The target was a bacterial transcription regulator with a helix-turn-helix domain, and the sequence used may represent only one domain of the protein. Its binding site was a largely helical surface on which aliphatic side chains lay among many acidic ones, with loops at the margins.

The target sequence was: MQSLNINQTITAWSSIAKNVFVPHTEEEYEYLVNILDSLIDRVGEDETHPLASLMEVIGALIENYENKYIPELL

The starting design, a helical minibinder of 86 residues, was: SERVRRQVIEMAKHLMRMAQAGSYRMDVVNATDAAIRRAKQLPDTQLSRQVIQQLGIVYRRVAVKGADANDDAFRNLQGVARALEA

Helix 3 of the binder supplied most of the starting interface, running along the target's helices from residues such as I40 to E63 and E66. Helix 2 reached the target loop containing E45, while helices 3 and 4 met the loop containing L73. Each mutation was made in the best design so far, termed the parent, and compared with it. All structures and outcomes came from computational prediction, and none was measured at the bench.

In the first trial, A63I left predicted affinity essentially unchanged. Alanine and isoleucine both rested against target I40 from this position in helix 3, so the extra bulk found no new partner. Binder R25 gained a contact with target E45, but the starting design remained the parent.

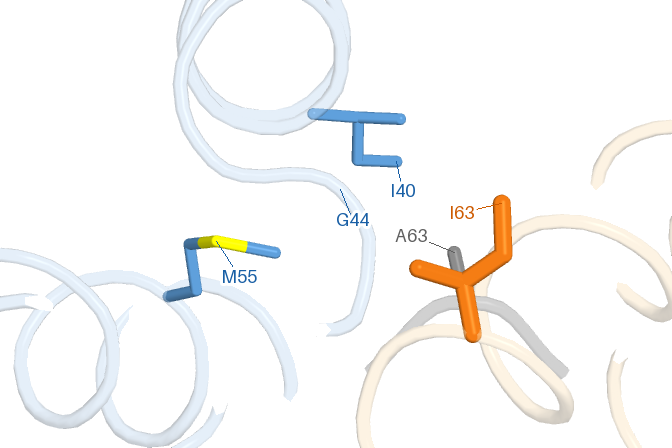
A63I is shown with target I40, G44 and M55, with the old side chain in gray, the new one in orange and target residues in blue. Here and below, any dashes link polar atoms that lie close in one sampled model; the description keeps to bonds found in a majority of the models.

D33E, in helix 2, was predicted to weaken binding greatly. The aspartate had made no consistent contact with the target, yet the glutamate variant could not be placed reliably. The contacts did not explain so large an effect from one added methylene group.

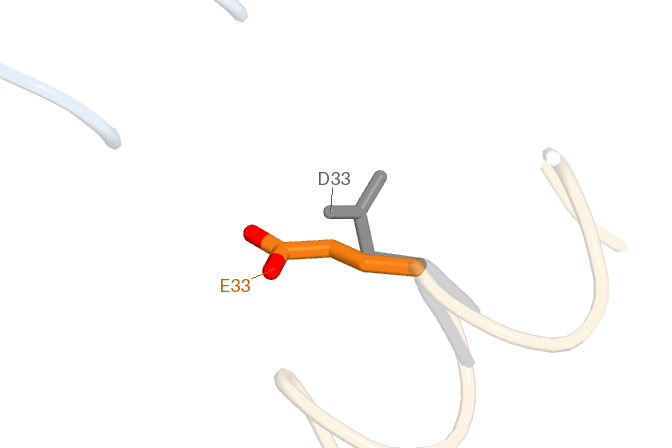
D33E is overlaid on the parent's pose, with no target residue near enough to draw.

R25W was predicted to strengthen binding. The arginine, in helix 2, had lacked a steady partner, whereas tryptophan lay against target E45 and E47 and formed a hydrogen bond to E47. An indole offers both a broad face and a hydrogen-bond donor, which probably suited this acidic loop. Although binder R61 lost its hydrogen bond to target N67, the variant became the parent.

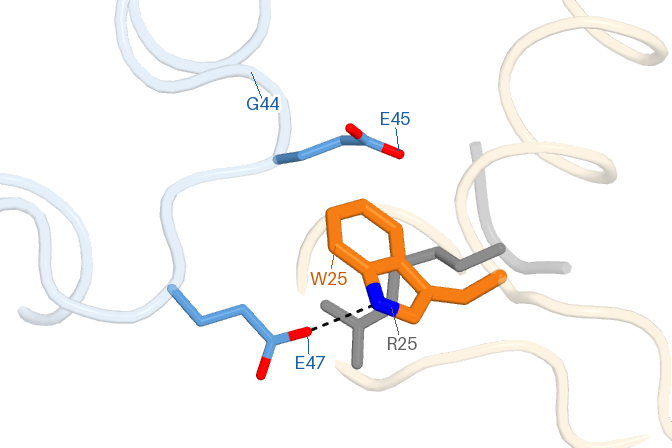
R25W is shown beside target G44, E45 and E47.

With M26Y, at the adjacent position, predicted affinity increased. Methionine and tyrosine both touched target G44 and E45, so the gain may have reflected a better fit, with a rigid, flat ring covering the backbone that glycine leaves exposed. Y26 was carried forward together with W25.

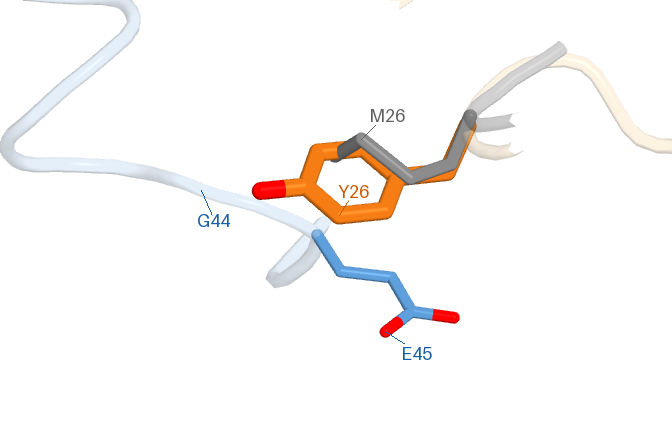
M26Y is shown beside target G44 and E45.

Q50K made little difference to the modelled interaction. The glutamine in helix 3 had leaned on target L73, which the lysine only grazed. That contact appeared to contribute little, the added charge found no acidic partner, and the mutation was not kept.

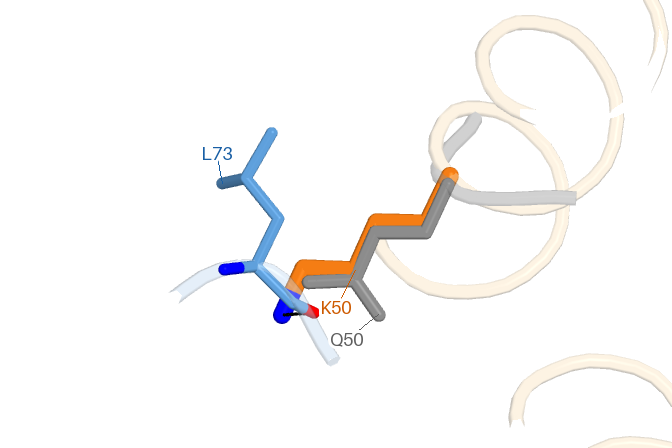
Q50K appears with target L73.

R60P was expected to reduce affinity sharply. From helix 3, the arginine had extended across target V33, L36 and I40 and formed a salt bridge with D37, while the proline variant had no dependable bound arrangement. Proline lacks both the reach and the charge of arginine, and it may also have distorted the helix.

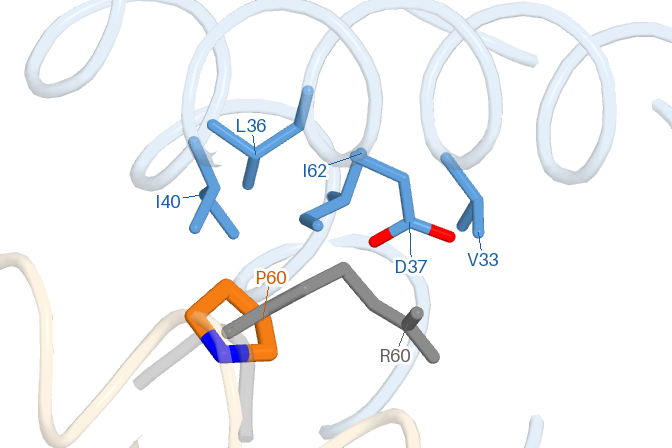
R60P is overlaid on the parent's pose near target V33, L36, D37, I40 and I62.

Y26Q made the modelled interaction much weaker. Glutamine kept the contact with target E45 but not with G44, and binder Y24 lost the hydrogen bond to E45 that it had made in the parent. A flexible amide seemed a poor substitute for a ring that covered the loop and perhaps steadied its neighbours.

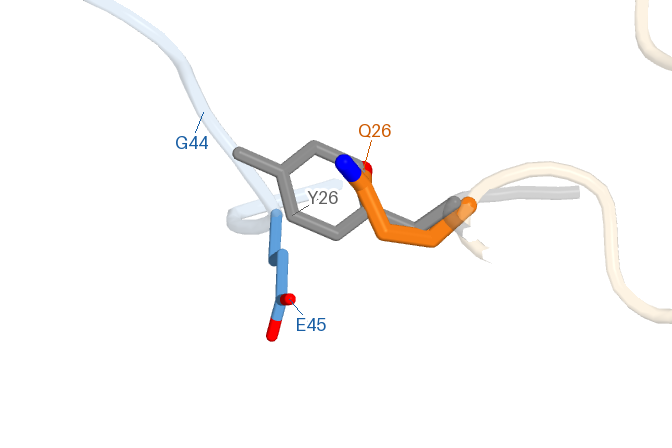
Y26Q appears with target G44 and E45.

For Q53V, predicted affinity fell steeply. The glutamine in helix 3 had lain against target I70, and the valine variant was not positioned with confidence. Although valine might seem a natural partner for isoleucine, its short, β-branched side chain may have failed to span the gap or sat poorly in the helix.

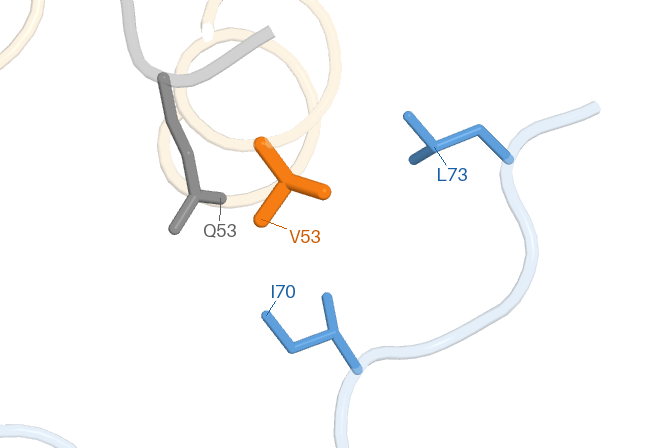
Q53V is shown with target I70 and L73.

R60K was predicted to weaken binding markedly. Lysine still touched target V33 and L36, but exchanged I40 for I62 and paired with E66 instead of D37. Elsewhere, binder R61 gained a hydrogen bond to target N67 and binder V64 a contact with target G59, while binder Y24 lost its bond to target E45. Positive charge alone was apparently insufficient, suggesting that the geometry of the guanidinium pairing with D37 mattered.

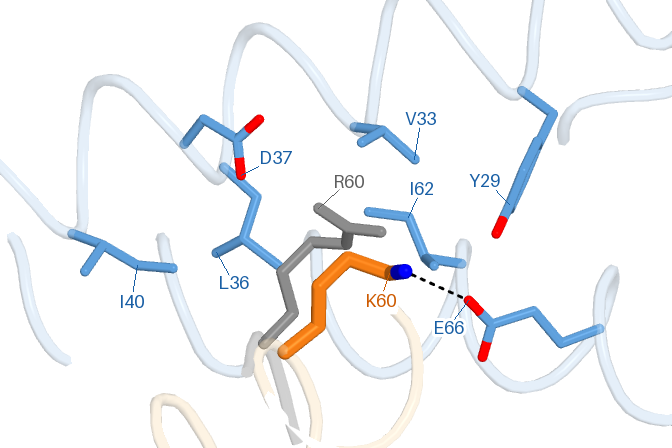
R60K is shown among target Y29, V33, L36, D37, I40, I62 and E66.

R61N produced a large decrease in predicted affinity. This arginine in helix 3 had rested on target E63 and formed salt bridges with both E63 and E66. The asparagine variant had no reliable binding mode, plausibly because a short, neutral side chain could not engage the two carboxylates.

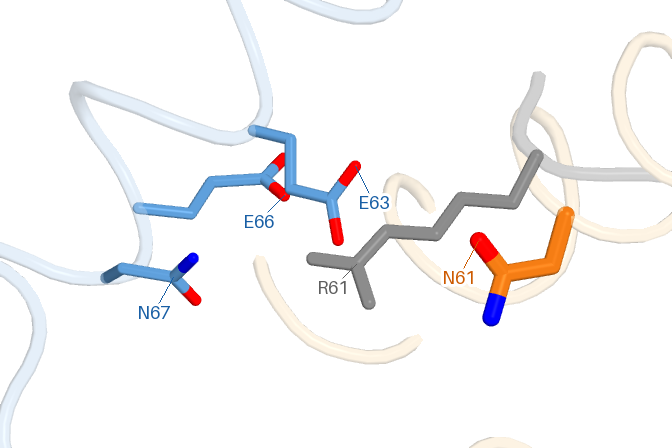
R61N appears with target E63, E66 and N67.

With R60S, the modelled interaction became far weaker, and the binder's placement was uncertain. Serine was probably too small to cover the target's V33, L36 and I40, and it offered no charge to complement D37.

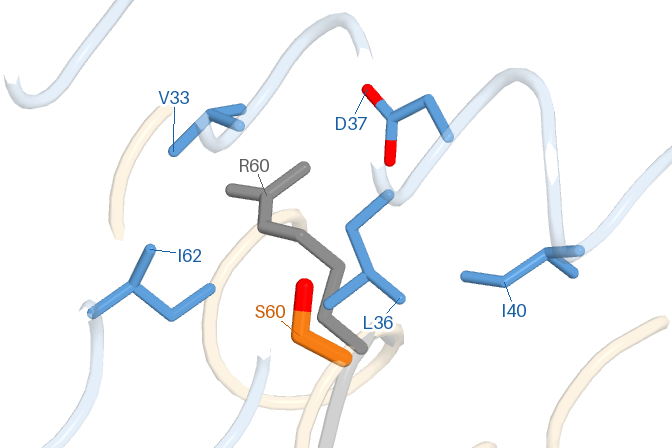
R60S is superimposed on the parent's pose beside target V33, L36, D37, I40 and I62.

R60F was expected to lower affinity greatly. Phenylalanine could in principle have suited the aliphatic patch beneath the arginine, but no convincing complex emerged. Hydrophobic bulk seemed unable to replace a flexible chain that also paired with target D37.

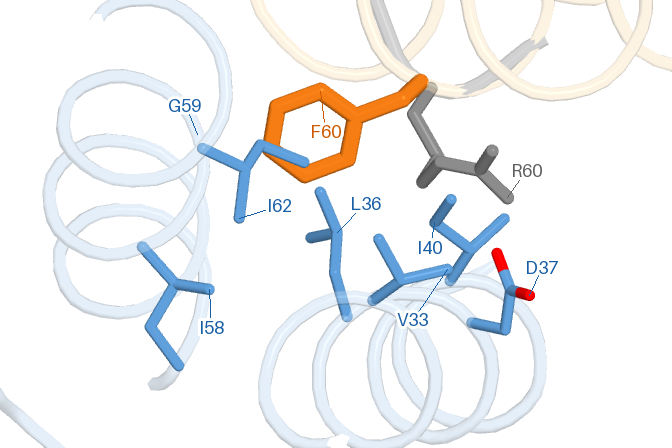
R60F is overlaid on the parent's pose among target V33, L36, D37, I40, I58, G59 and I62.

R75V, in helix 4, was predicted to weaken binding substantially. The arginine's salt bridge with target E72 disappeared, and valine made no lasting contact of its own. Binder R60 gained a hydrogen bond to target Y29 and a salt bridge with E66, and binder D71 was no longer close to the like-charged target E63. These seemingly favorable changes did not compensate, and may have reflected a shift in how the binder sat.

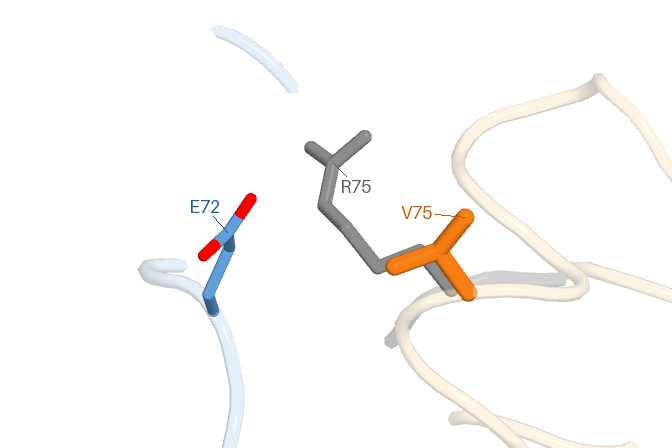
R75V is shown with target E72.

Q54H was expected to enhance affinity. The glutamine in helix 3 had not engaged the target consistently, whereas histidine formed a hydrogen bond to the backbone of target P71 and nestled against E72 and L73. Its compact polar ring probably suited a loop offering both backbone and side-chain surface. Binder R61 also regained its hydrogen bond to target N67, and the close approach of binder D71 to target E63 was relieved. H54 joined W25 and Y26 in the parent.

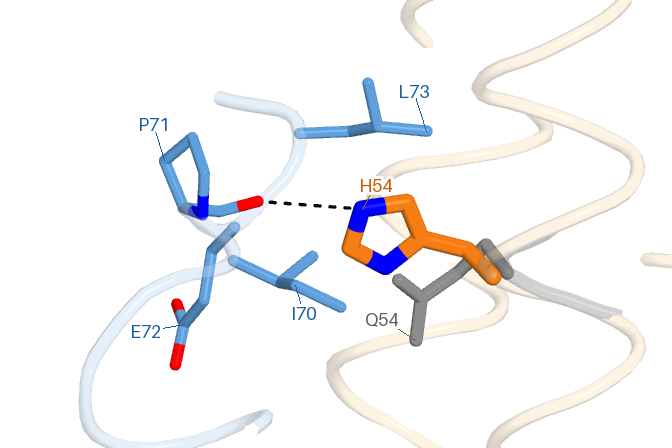
Q54H is shown beside target I70, P71, E72 and L73.

R60Y caused predicted affinity to drop sharply, leaving no well-defined pose. The tyrosine hydroxyl can form hydrogen bonds, but on a rigid, uncharged ring it presumably could not reproduce the arginine's salt bridge with target D37.

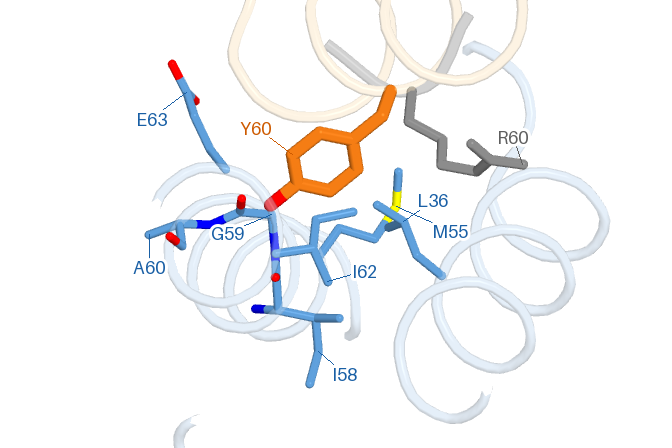
R60Y is superimposed on the parent's pose near target L36, M55, I58, G59, A60, I62 and E63.

I57R greatly weakened the modelled interaction. The isoleucine in helix 3 had pressed against target E66, so an arginine there might have formed a salt bridge, but the variant could not be placed with confidence. A long, charged side chain may have crowded or repelled binder R60 and R61, one helical turn away.

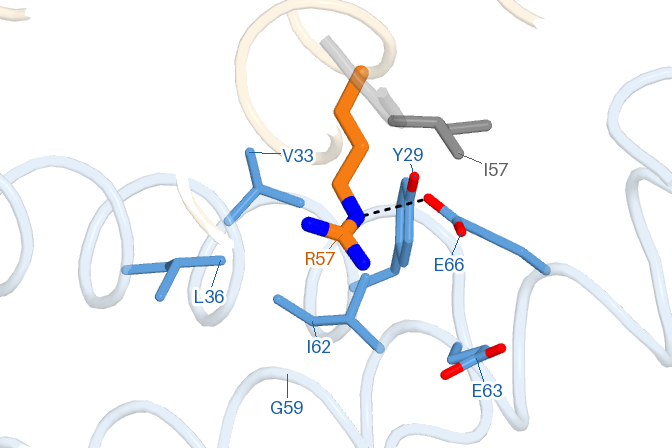
I57R appears among target Y29, V33, L36, G59, I62, E63 and E66.

Y26D was predicted to impair binding severely. The ring that had covered target G44 and E45 was gone, and no trustworthy pose was found. Like glutamine, aspartate offered little packing surface, and its charge was probably also repelled by E45.

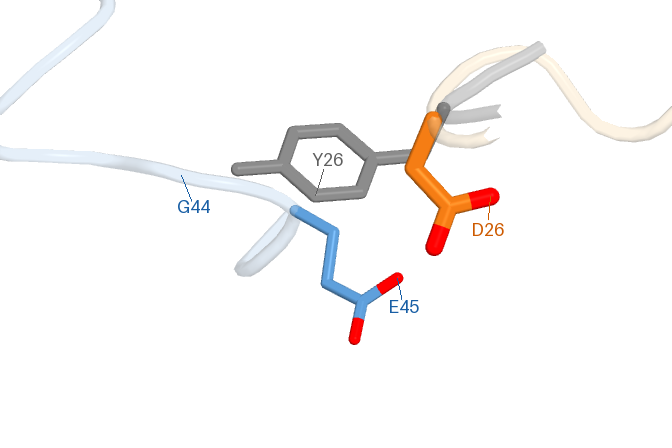
Y26D is overlaid on the parent's pose beside target G44 and E45.

After W25Y, predicted affinity stayed about the same. Tyrosine preserved the packing against target E45 and E47 without the hydrogen bond to E47, which suggested that the aromatic surface mattered more than that bond. The parent retained W25.

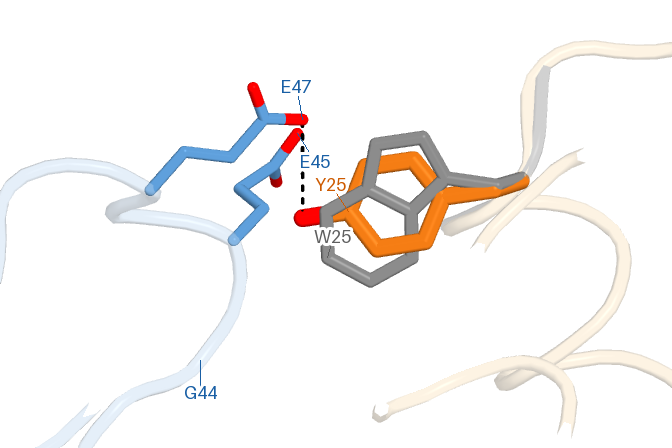
W25Y is shown with target G44, E45 and E47.

R60M was expected to cause a large loss of affinity, and the variant's position on the target was unresolved. Methionine resembles the flexible aliphatic stem of arginine but lacks its charged tip, so the result again pointed to the pairing with target D37.

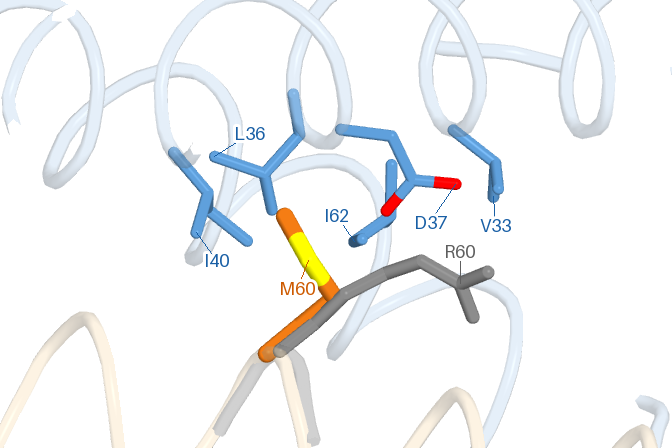
R60M is superimposed on the parent's pose near target V33, L36, D37, I40 and I62.

The best design overall combined R25W, M26Y and Q54H, and was predicted to bind far more strongly than the starting design, with a confidently modelled interface.

Its sequence was: SERVRRQVIEMAKHLMRMAQAGSYWYDVVNATDAAIRRAKQLPDTQLSRQVIQHLGIVYRRVAVKGADANDDAFRNLQGVARALEA

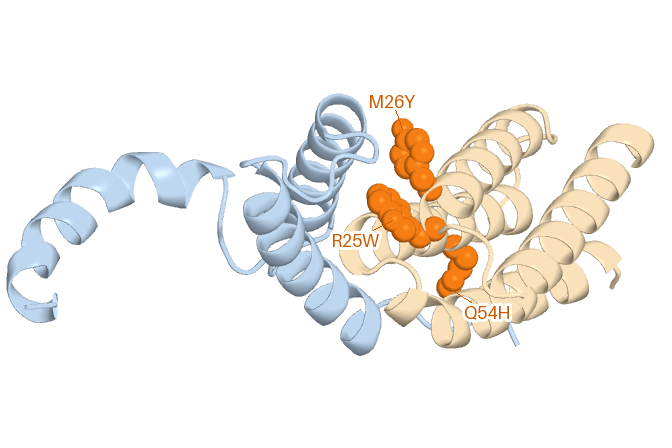
The whole complex is shown with the target in pale blue, the binder in pale orange and the mutated side chains W25, Y26 and H54 as orange spheres.

Taken together, the predictions favored a binder whose helix 3 matched the target's mixture of aliphatic and acidic residues. Binder position 60 called for arginine, which lay across target V33, L36 and I40 while pairing with D37, and every replacement tried, including lysine, fared far worse. Binder R61, facing target E63 and E66, was preferred to asparagine, as were Q53 to valine and I57 to arginine. In helix 4, R75 was preferred to valine, although its salt bridge was not among the final design's contacts. Binder positions 50 and 63 each tolerated the one change tried, while Y59, V64 and K65 made contacts that went untested.

The predicted gains came from rings set against the target's loops: tryptophan or tyrosine at binder position 25 and tyrosine at 26 for the loop around target E45, and histidine at binder position 54 for target P71 to L73. The predictions argued against replacing the interfacial arginines of helices 3 and 4, putting a small polar or acidic residue at binder position 26, or assuming that a conservative mutation away from the interface, such as D33E, would be harmless.